Side-chain replacements in a minibinder against a DUF4160 protein

The target is a DUF4160 domain-containing protein from Thermaceae, possibly one domain of the full protein. Its binding site pairs a strand with a neighbouring helix, mixing hydrophobic side chains with exposed backbone and charged groups. Every structure and outcome here is computed, and none comes from measurement.

Target sequence: MPSRRIGGLRVWIYFNDHRPPHVHVQIGNSEVVFSLSVDGEPIGIREIRGNVKNGEVVRALEMVRQNNDSLLEWWREIHGDC

Starting binder, 67 residues: MSEDFNAKVFLKILKSGNREEAKRYMKEAREKLKKEGDEEELRLFEALMKTMTESGGMAEVFEEMME

This is the structural model for those sequences.
């Protein structure tokens, strides 16, 4: 499971998932799964595991929004079974 | 009865497709935050709700809640 630290947050992408592009962000002992923006669609929250504060989720969302293009490139690098 | 917003609970409501429950939950949480007077928490709440409802196909429900 590859991971990177971006903006002080641990982010990872699972190798075996072909659903719409999404990333996992660690928030303390919790995790939020974001869908990436493709074709003008807004970034979304697919799943929340654990308890998170609004400010923590917004911080992670801002990081994902700022890095959306590079995260999409990373998603494509990982999912090579086309 | 929880008076505090919980994003995990709200996500479940959005996935259920229940527009009226989503609207009510947001309105109640928003009114509580306005009453408490914490402008920064209110701003964070509204930004989060906008994102979650837009991605959940309920952008109109967010706009109605804000009215």
């Amino acid at each position: 499971m590859p991971s990177r630290r971006i903006g002080g947050l641990r982010v990872w992408i699972y190798f075996n998932d072909h659903r719409p592009p999404h990333v996992h962000v660690q928030i303390g002992n919790s995790e939020v799964v974001f869908s990436l923006s493709v074709d003008g669609e807004p970034i979304g929250i697919r799943e929340i595991r654990g308890n998170v504060k609004n400010g923590e989720v917004v911080r992670a969302l801002e990081m994902v929004r700022q890095n959306n293009d590079s995260l999409l490139e990373w998603w494509r690098e990982i999912h090579g079974d086309c | 009865m929880s008076e505090d917003f919980n994003a995990k609970v709200f996500l479940k409501i959005l996935k259920s497709g229940n527009r009226e429950e989503a609207k009510r939950y947001m309105k109640e949480a928003r009114e509580k935050l306005k009453k408490e007077g914490d402008e920064e928490e209110l701003r964070l709440f509204e930004a989060l709700m906008k994102t979650m409802t837009e991605s959940g196909g309920m952008a109109e429900v967010f706009e109605e809640m804000m009215e």

The target's strand runs from G44 to R49, preceded by loop residues P42 and I43, and its helix presents N54, G55, V57, V58, L61 and R65. At the start, binder K8, L11 and K15 in helix 1 and M52 and S55 in helix 3 meet the strand. Binder L44, L48 and T51, also in helix 3, lie against the target helix, as does the loop residue F5. All replacements are in the binder, and each mutant is made from and compared with the current lead, initially the starting design.

Relative to the starting design, would K34I/L44N be expected to raise or lower binding?

Prediction: Raise it, most likely. Binder L44 rests on target G55 and V58, and asparagine keeps both while adding target N54. A polar amide may suit this partly polar spot, although K34I, in helix 2 and without lasting target contact, could also contribute. This mutant becomes the current lead.

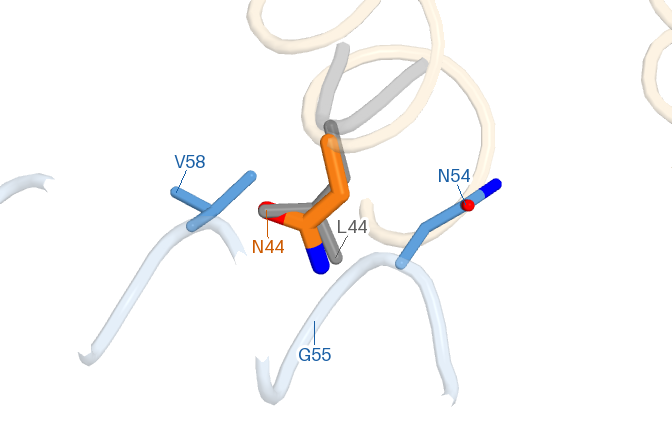
L44N beside target N54, G55 and V58, with the old side chain gray, the new one orange and target residues blue. Here and below, any dashes link polar atoms that lie close in one sampled model; some don't hold up in repeat predictions, and the text doesn't count them.

Does S2N/A47T/E67Q favour or disfavour binding?

Prediction: It favours binding. Binder A47 in helix 3 has no steady partner, whereas the larger threonine reaches target V58, which binder L48 now touches too. Better cover of this hydrophobic valine is a plausible cause, though the terminal replacements, both out of contact, are not tested separately. All three are carried forward.

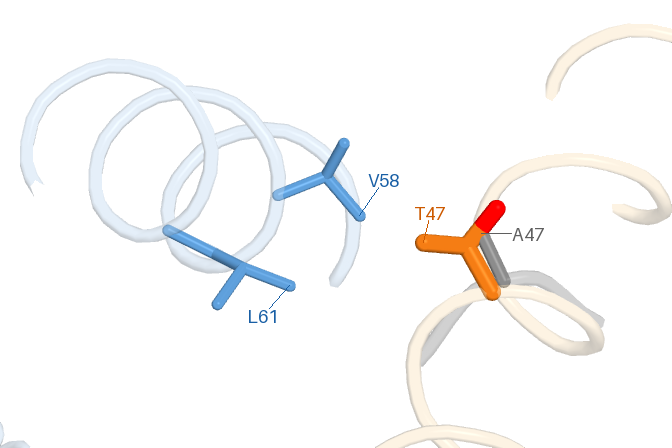
A47T with target V58 and L61.

Does F45H/L48Y/M52L impair binding?

Prediction: Yes, severely. Binder L48 sits against target N54, V57 and V58; tyrosine gains target I45 but gives up V58. Binder L52 still meets target I45, and binder H45 only grazes target N54. Even with new contacts from binder T51 and S55 to target I45, the bulky, hydroxyl-bearing ring may fit this patch poorly. The current lead stays.

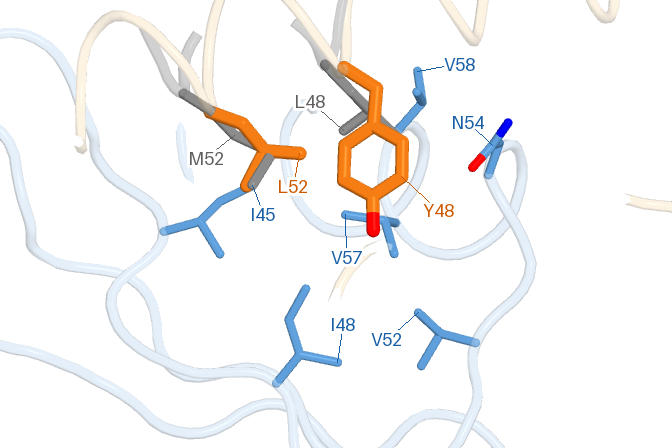
L48Y and M52L among target I45, I48, N54, V57 and V58.

Would M52P/E54N be expected to raise or lower binding?

Prediction: Lower it greatly. Binder M52 lies on target I45, while proline shifts to target P42 and forms a backbone hydrogen bond with I45. Binder position 54 moves from brushing target P42 to touching R46. Other contacts appear too, so the loss may instead reflect proline distorting helix 3, as it lacks the amide hydrogen a helix needs. Neither replacement is kept.

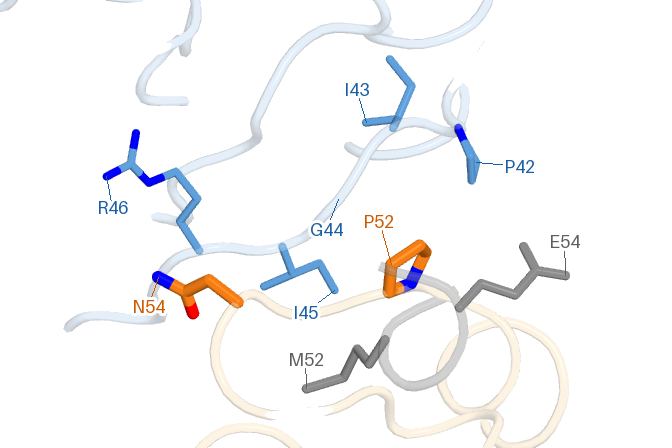
M52P and E54N along target P42 to R46.

Is L11F/T51I/S55W favourable or unfavourable for binding?

Prediction: Strongly unfavourable. In the current lead, binder L11 meets target E47, binder T51 meets target L61, and binder S55 skims target I43 to I45. The mutant cannot be placed reliably on the target, so its contacts are unknown. Three larger side chains may overcrowd the interface, and the mutant is dropped.

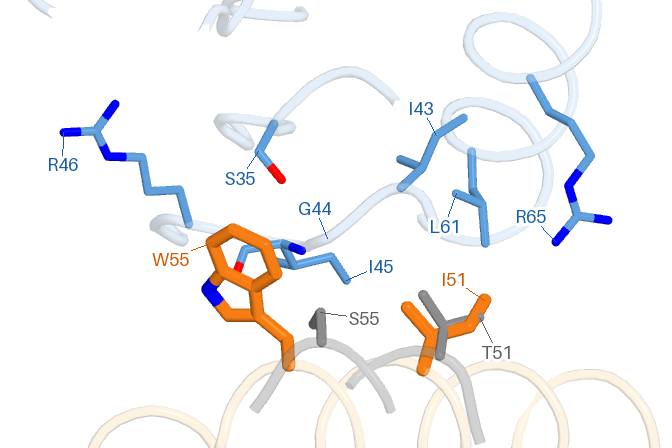
S55W and T51I near target I43 to R46, L61 and R65.

Does D4N/A7L/L11A impair binding?

Prediction: No; binding is left about the same. Alanine at binder position 11 loses target E47, and binder K15 loses its hydrogen bond to the target R46 backbone. However, leucine at binder position 7 settles on target I48 and V57, where alanine only grazed I48. Binder position 4 remains out of contact. Hydrophobic gains may offset the losses, and the current lead stands.

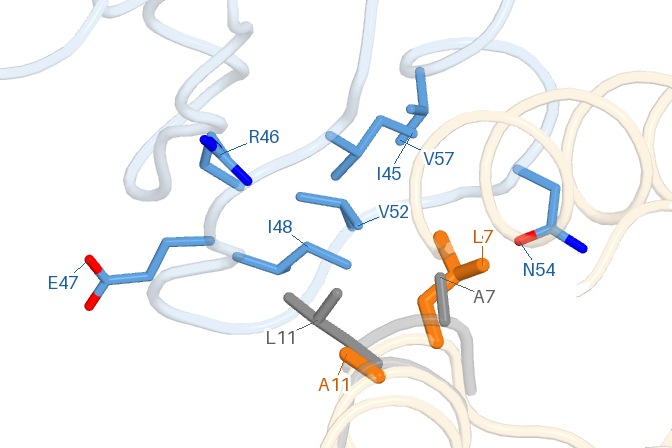
A7L and L11A with target E47, I48 and V57.

Would L11I/E41D be expected to raise or lower binding?

Prediction: Lower it, most likely. Binder I11 keeps target E47 and adds I48. In helix 3, though, binder E41 donates no side-chain hydrogen but can accept one, and its hydrogen bond to target N54 disappears with aspartate. Being one carbon shorter, aspartate probably cannot reach. The pair is discarded.

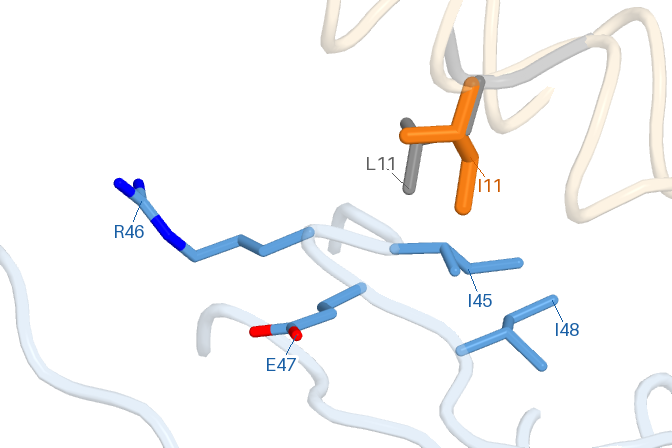
L11I beside target I45 to I48.

Does N44E/L48S favour or disfavour binding?

Prediction: It strongly disfavours binding. Binder N44 and L48 both cover target V58 in the current lead, with L48 also on target N54 and V57. No dependable bound arrangement emerges for the mutant. Trading leucine for small, polar serine while placing a charge nearby would plausibly spoil this hydrophobic contact. Neither is retained.

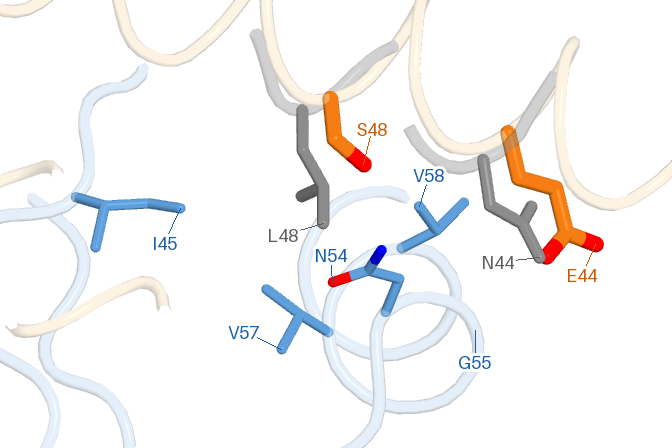
L48S and N44E, laid onto the earlier design's pose, with target I45, N54, G55, V57 and V58.

Does N44I/F45R/E54F impair binding?

Prediction: No; binding is essentially intact. Binder N44 touches only target V58 in the current lead, and isoleucine extends this to target N54 and G55. Binder R45 just brushes target N54, and binder F54 skims target P42 as glutamate did. These positions seem to accept quite different chemistry, but the current lead is unchanged.

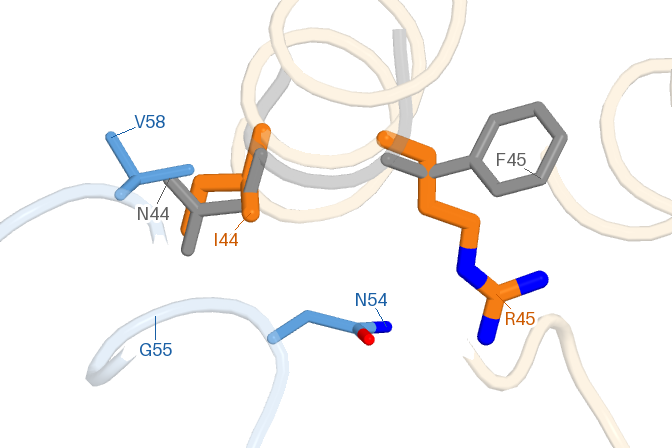
N44I and F45R facing target N54, G55 and V58.

Would A7G/T51S/S55D be expected to raise or lower binding?

Prediction: Lower it. Without threonine's methyl group, binder position 51 goes from resting on target L61 to glancing off I43, L61 and R65. Binder N44 and L48 also lose target V58. Binder D55 settles on target G44, while binder G7 still grazes target I48. Thinner packing on the target helix may be responsible, and the mutant is set aside.

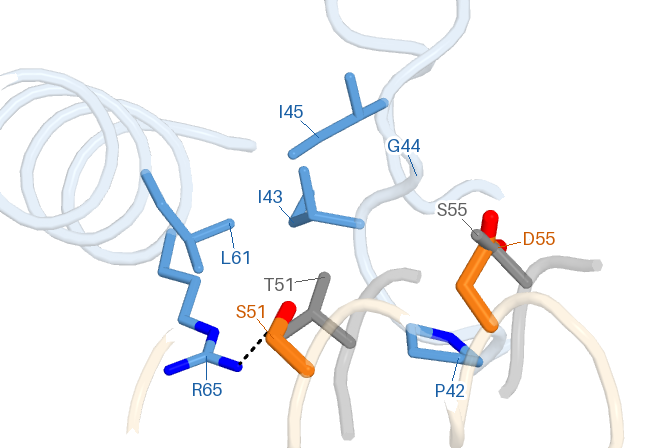
S55D and T51S with target P42 to I45, L61 and R65.

Is D4T/K8V/S55D favourable or unfavourable for binding?

Prediction: Unfavourable. Binder V8 touches target I48 as lysine did, and binder T4 stays clear of the target. Binder D55 replaces serine's light contacts with packing on target G44 and a salt bridge to target R46. The contacts do not explain the loss, though both mutants carrying S55D fare worse. The current lead remains.

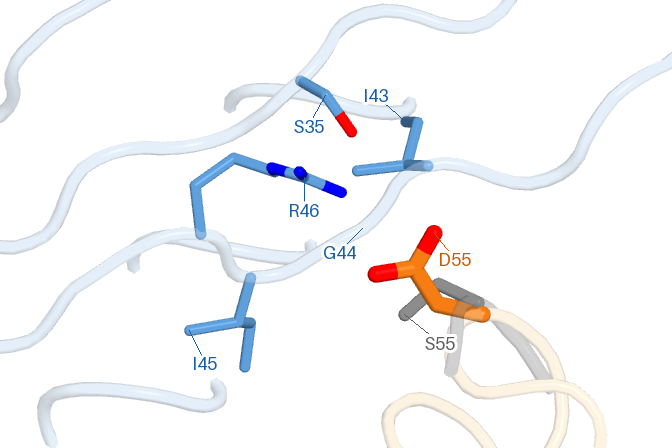
S55D near target I43 to R46.

Does K8F/L11I/L48W impair binding?

Prediction: Yes, greatly. The replaced residues normally meet target I48, E47 and the N54/V57/V58 patch, respectively, but the mutant has no trustworthy placement. Tryptophan may be too large for leucine's space, although the helix 1 replacements could share the blame. None is carried forward.

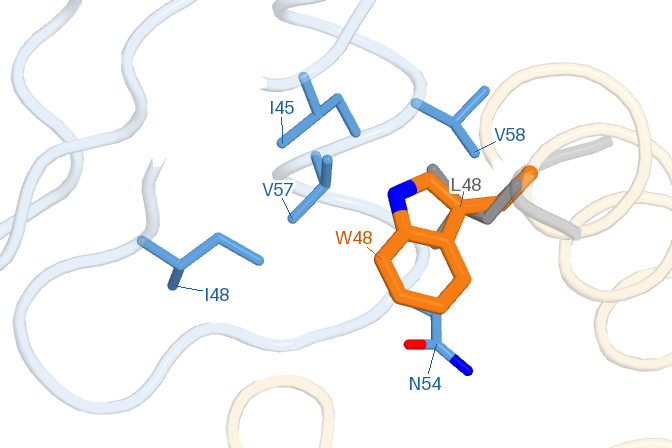
L48W, laid onto the earlier design's pose, among target I45, I48, N54, V57 and V58.

Would D4E/L11F/E41K be expected to raise or lower binding?

Prediction: Lower it, most likely. Binder F11 spreads from target E47 across I45 to I48, and binder T51 and S55 gain strand contacts. Yet binder K8, K15 and M52 lose theirs, perhaps displaced by the ring. Lysine at binder position 41 also forfeits the hydrogen bond to target N54, while binder position 4 still touches nothing steadily. The mutant is not kept.

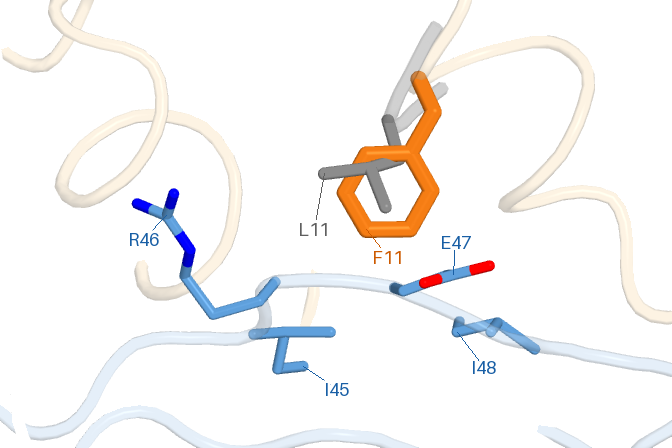
L11F against target I45 to I48.

Does L14A/N44H/G56M favour or disfavour binding?

Prediction: It does neither. Histidine at binder position 44 keeps target V58 and adds N54 and G55, much as isoleucine does, again with no net benefit. Binder positions 14 and 56 have no lasting target contact before or after. The current lead holds.

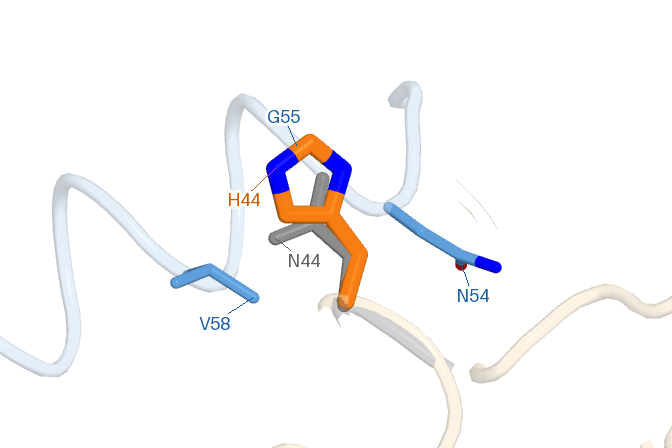
N44H with target N54, G55 and V58.

Does F45M/G56M/E63R impair binding?

Prediction: No, it improves binding. None of these positions, in binder helices 3 and 4, steadily touches the target before or after, so contacts offer no explanation. Methionine favours a helix more than glycine does and might steady the binder, but G56M also appears in the preceding, neutral mutant. All three enter the current lead.

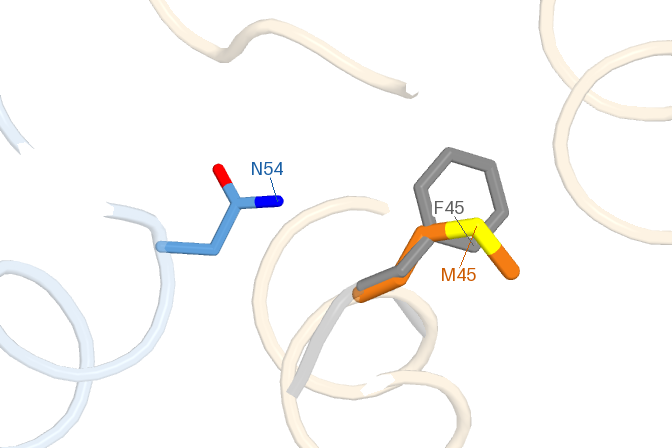
F45M and target N54.

Would K15Q/E31R be expected to raise or lower binding?

Prediction: Neither; it would likely leave binding unchanged. Glutamine at binder position 15 preserves lysine's hydrogen bond to the target R46 backbone, suggesting that a long donor suffices without a charge. Position 31, in binder helix 2, remains out of contact. The pair is not adopted.

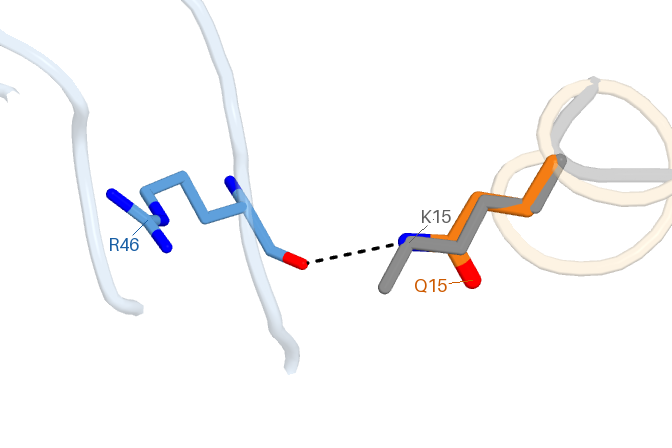
K15Q beside target R46.

The best design overall carries S2N/K34I/L44N/F45M/A47T/G56M/E63R/E67Q. It is predicted to bind far better than the starting design, with a confidently modelled interface.

Final binder: MNEDFNAKVFLKILKSGNREEAKRYMKEAREKLIKEGDEEELRNMETLMKTMTESMGMAEVFREMMQ

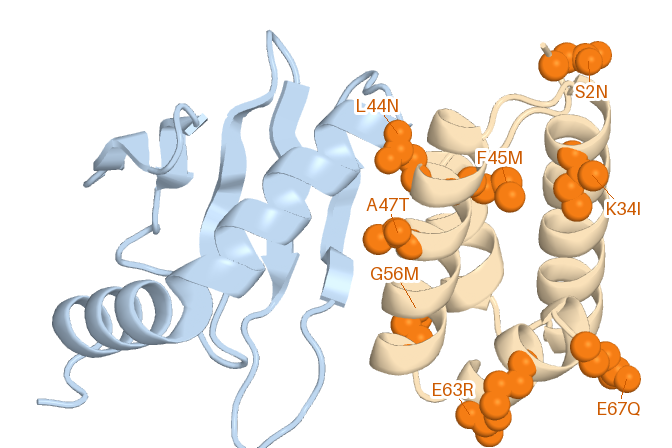
The final complex, with the target pale blue, the binder pale orange and side chains that differ from the start as orange spheres.

The predictions favour moderately sized side chains on the target's hydrophobic patch: binder L48 on target V57 and V58, binder T47 on target V58, binder T51 on target L61 and binder M52 on target I45. Along the target strand, they favour keeping binder K8 on target I48 and binder L11 on target I45 and E47, with lysine or glutamine at binder position 15 bonding to the backbone. Target N54 appears to suit a hydrogen bond from glutamate at binder position 41, while binder position 44 tolerates asparagine, isoleucine or histidine.

They disfavour mutants with aromatic rings or serine at binder position 48, phenylalanine at 11, aspartate or lysine at 41, proline at 52, and aspartate or tryptophan at 55. Each comes with other replacements, so individual blame remains an inference, and added contacts alone are no guarantee of better predicted binding.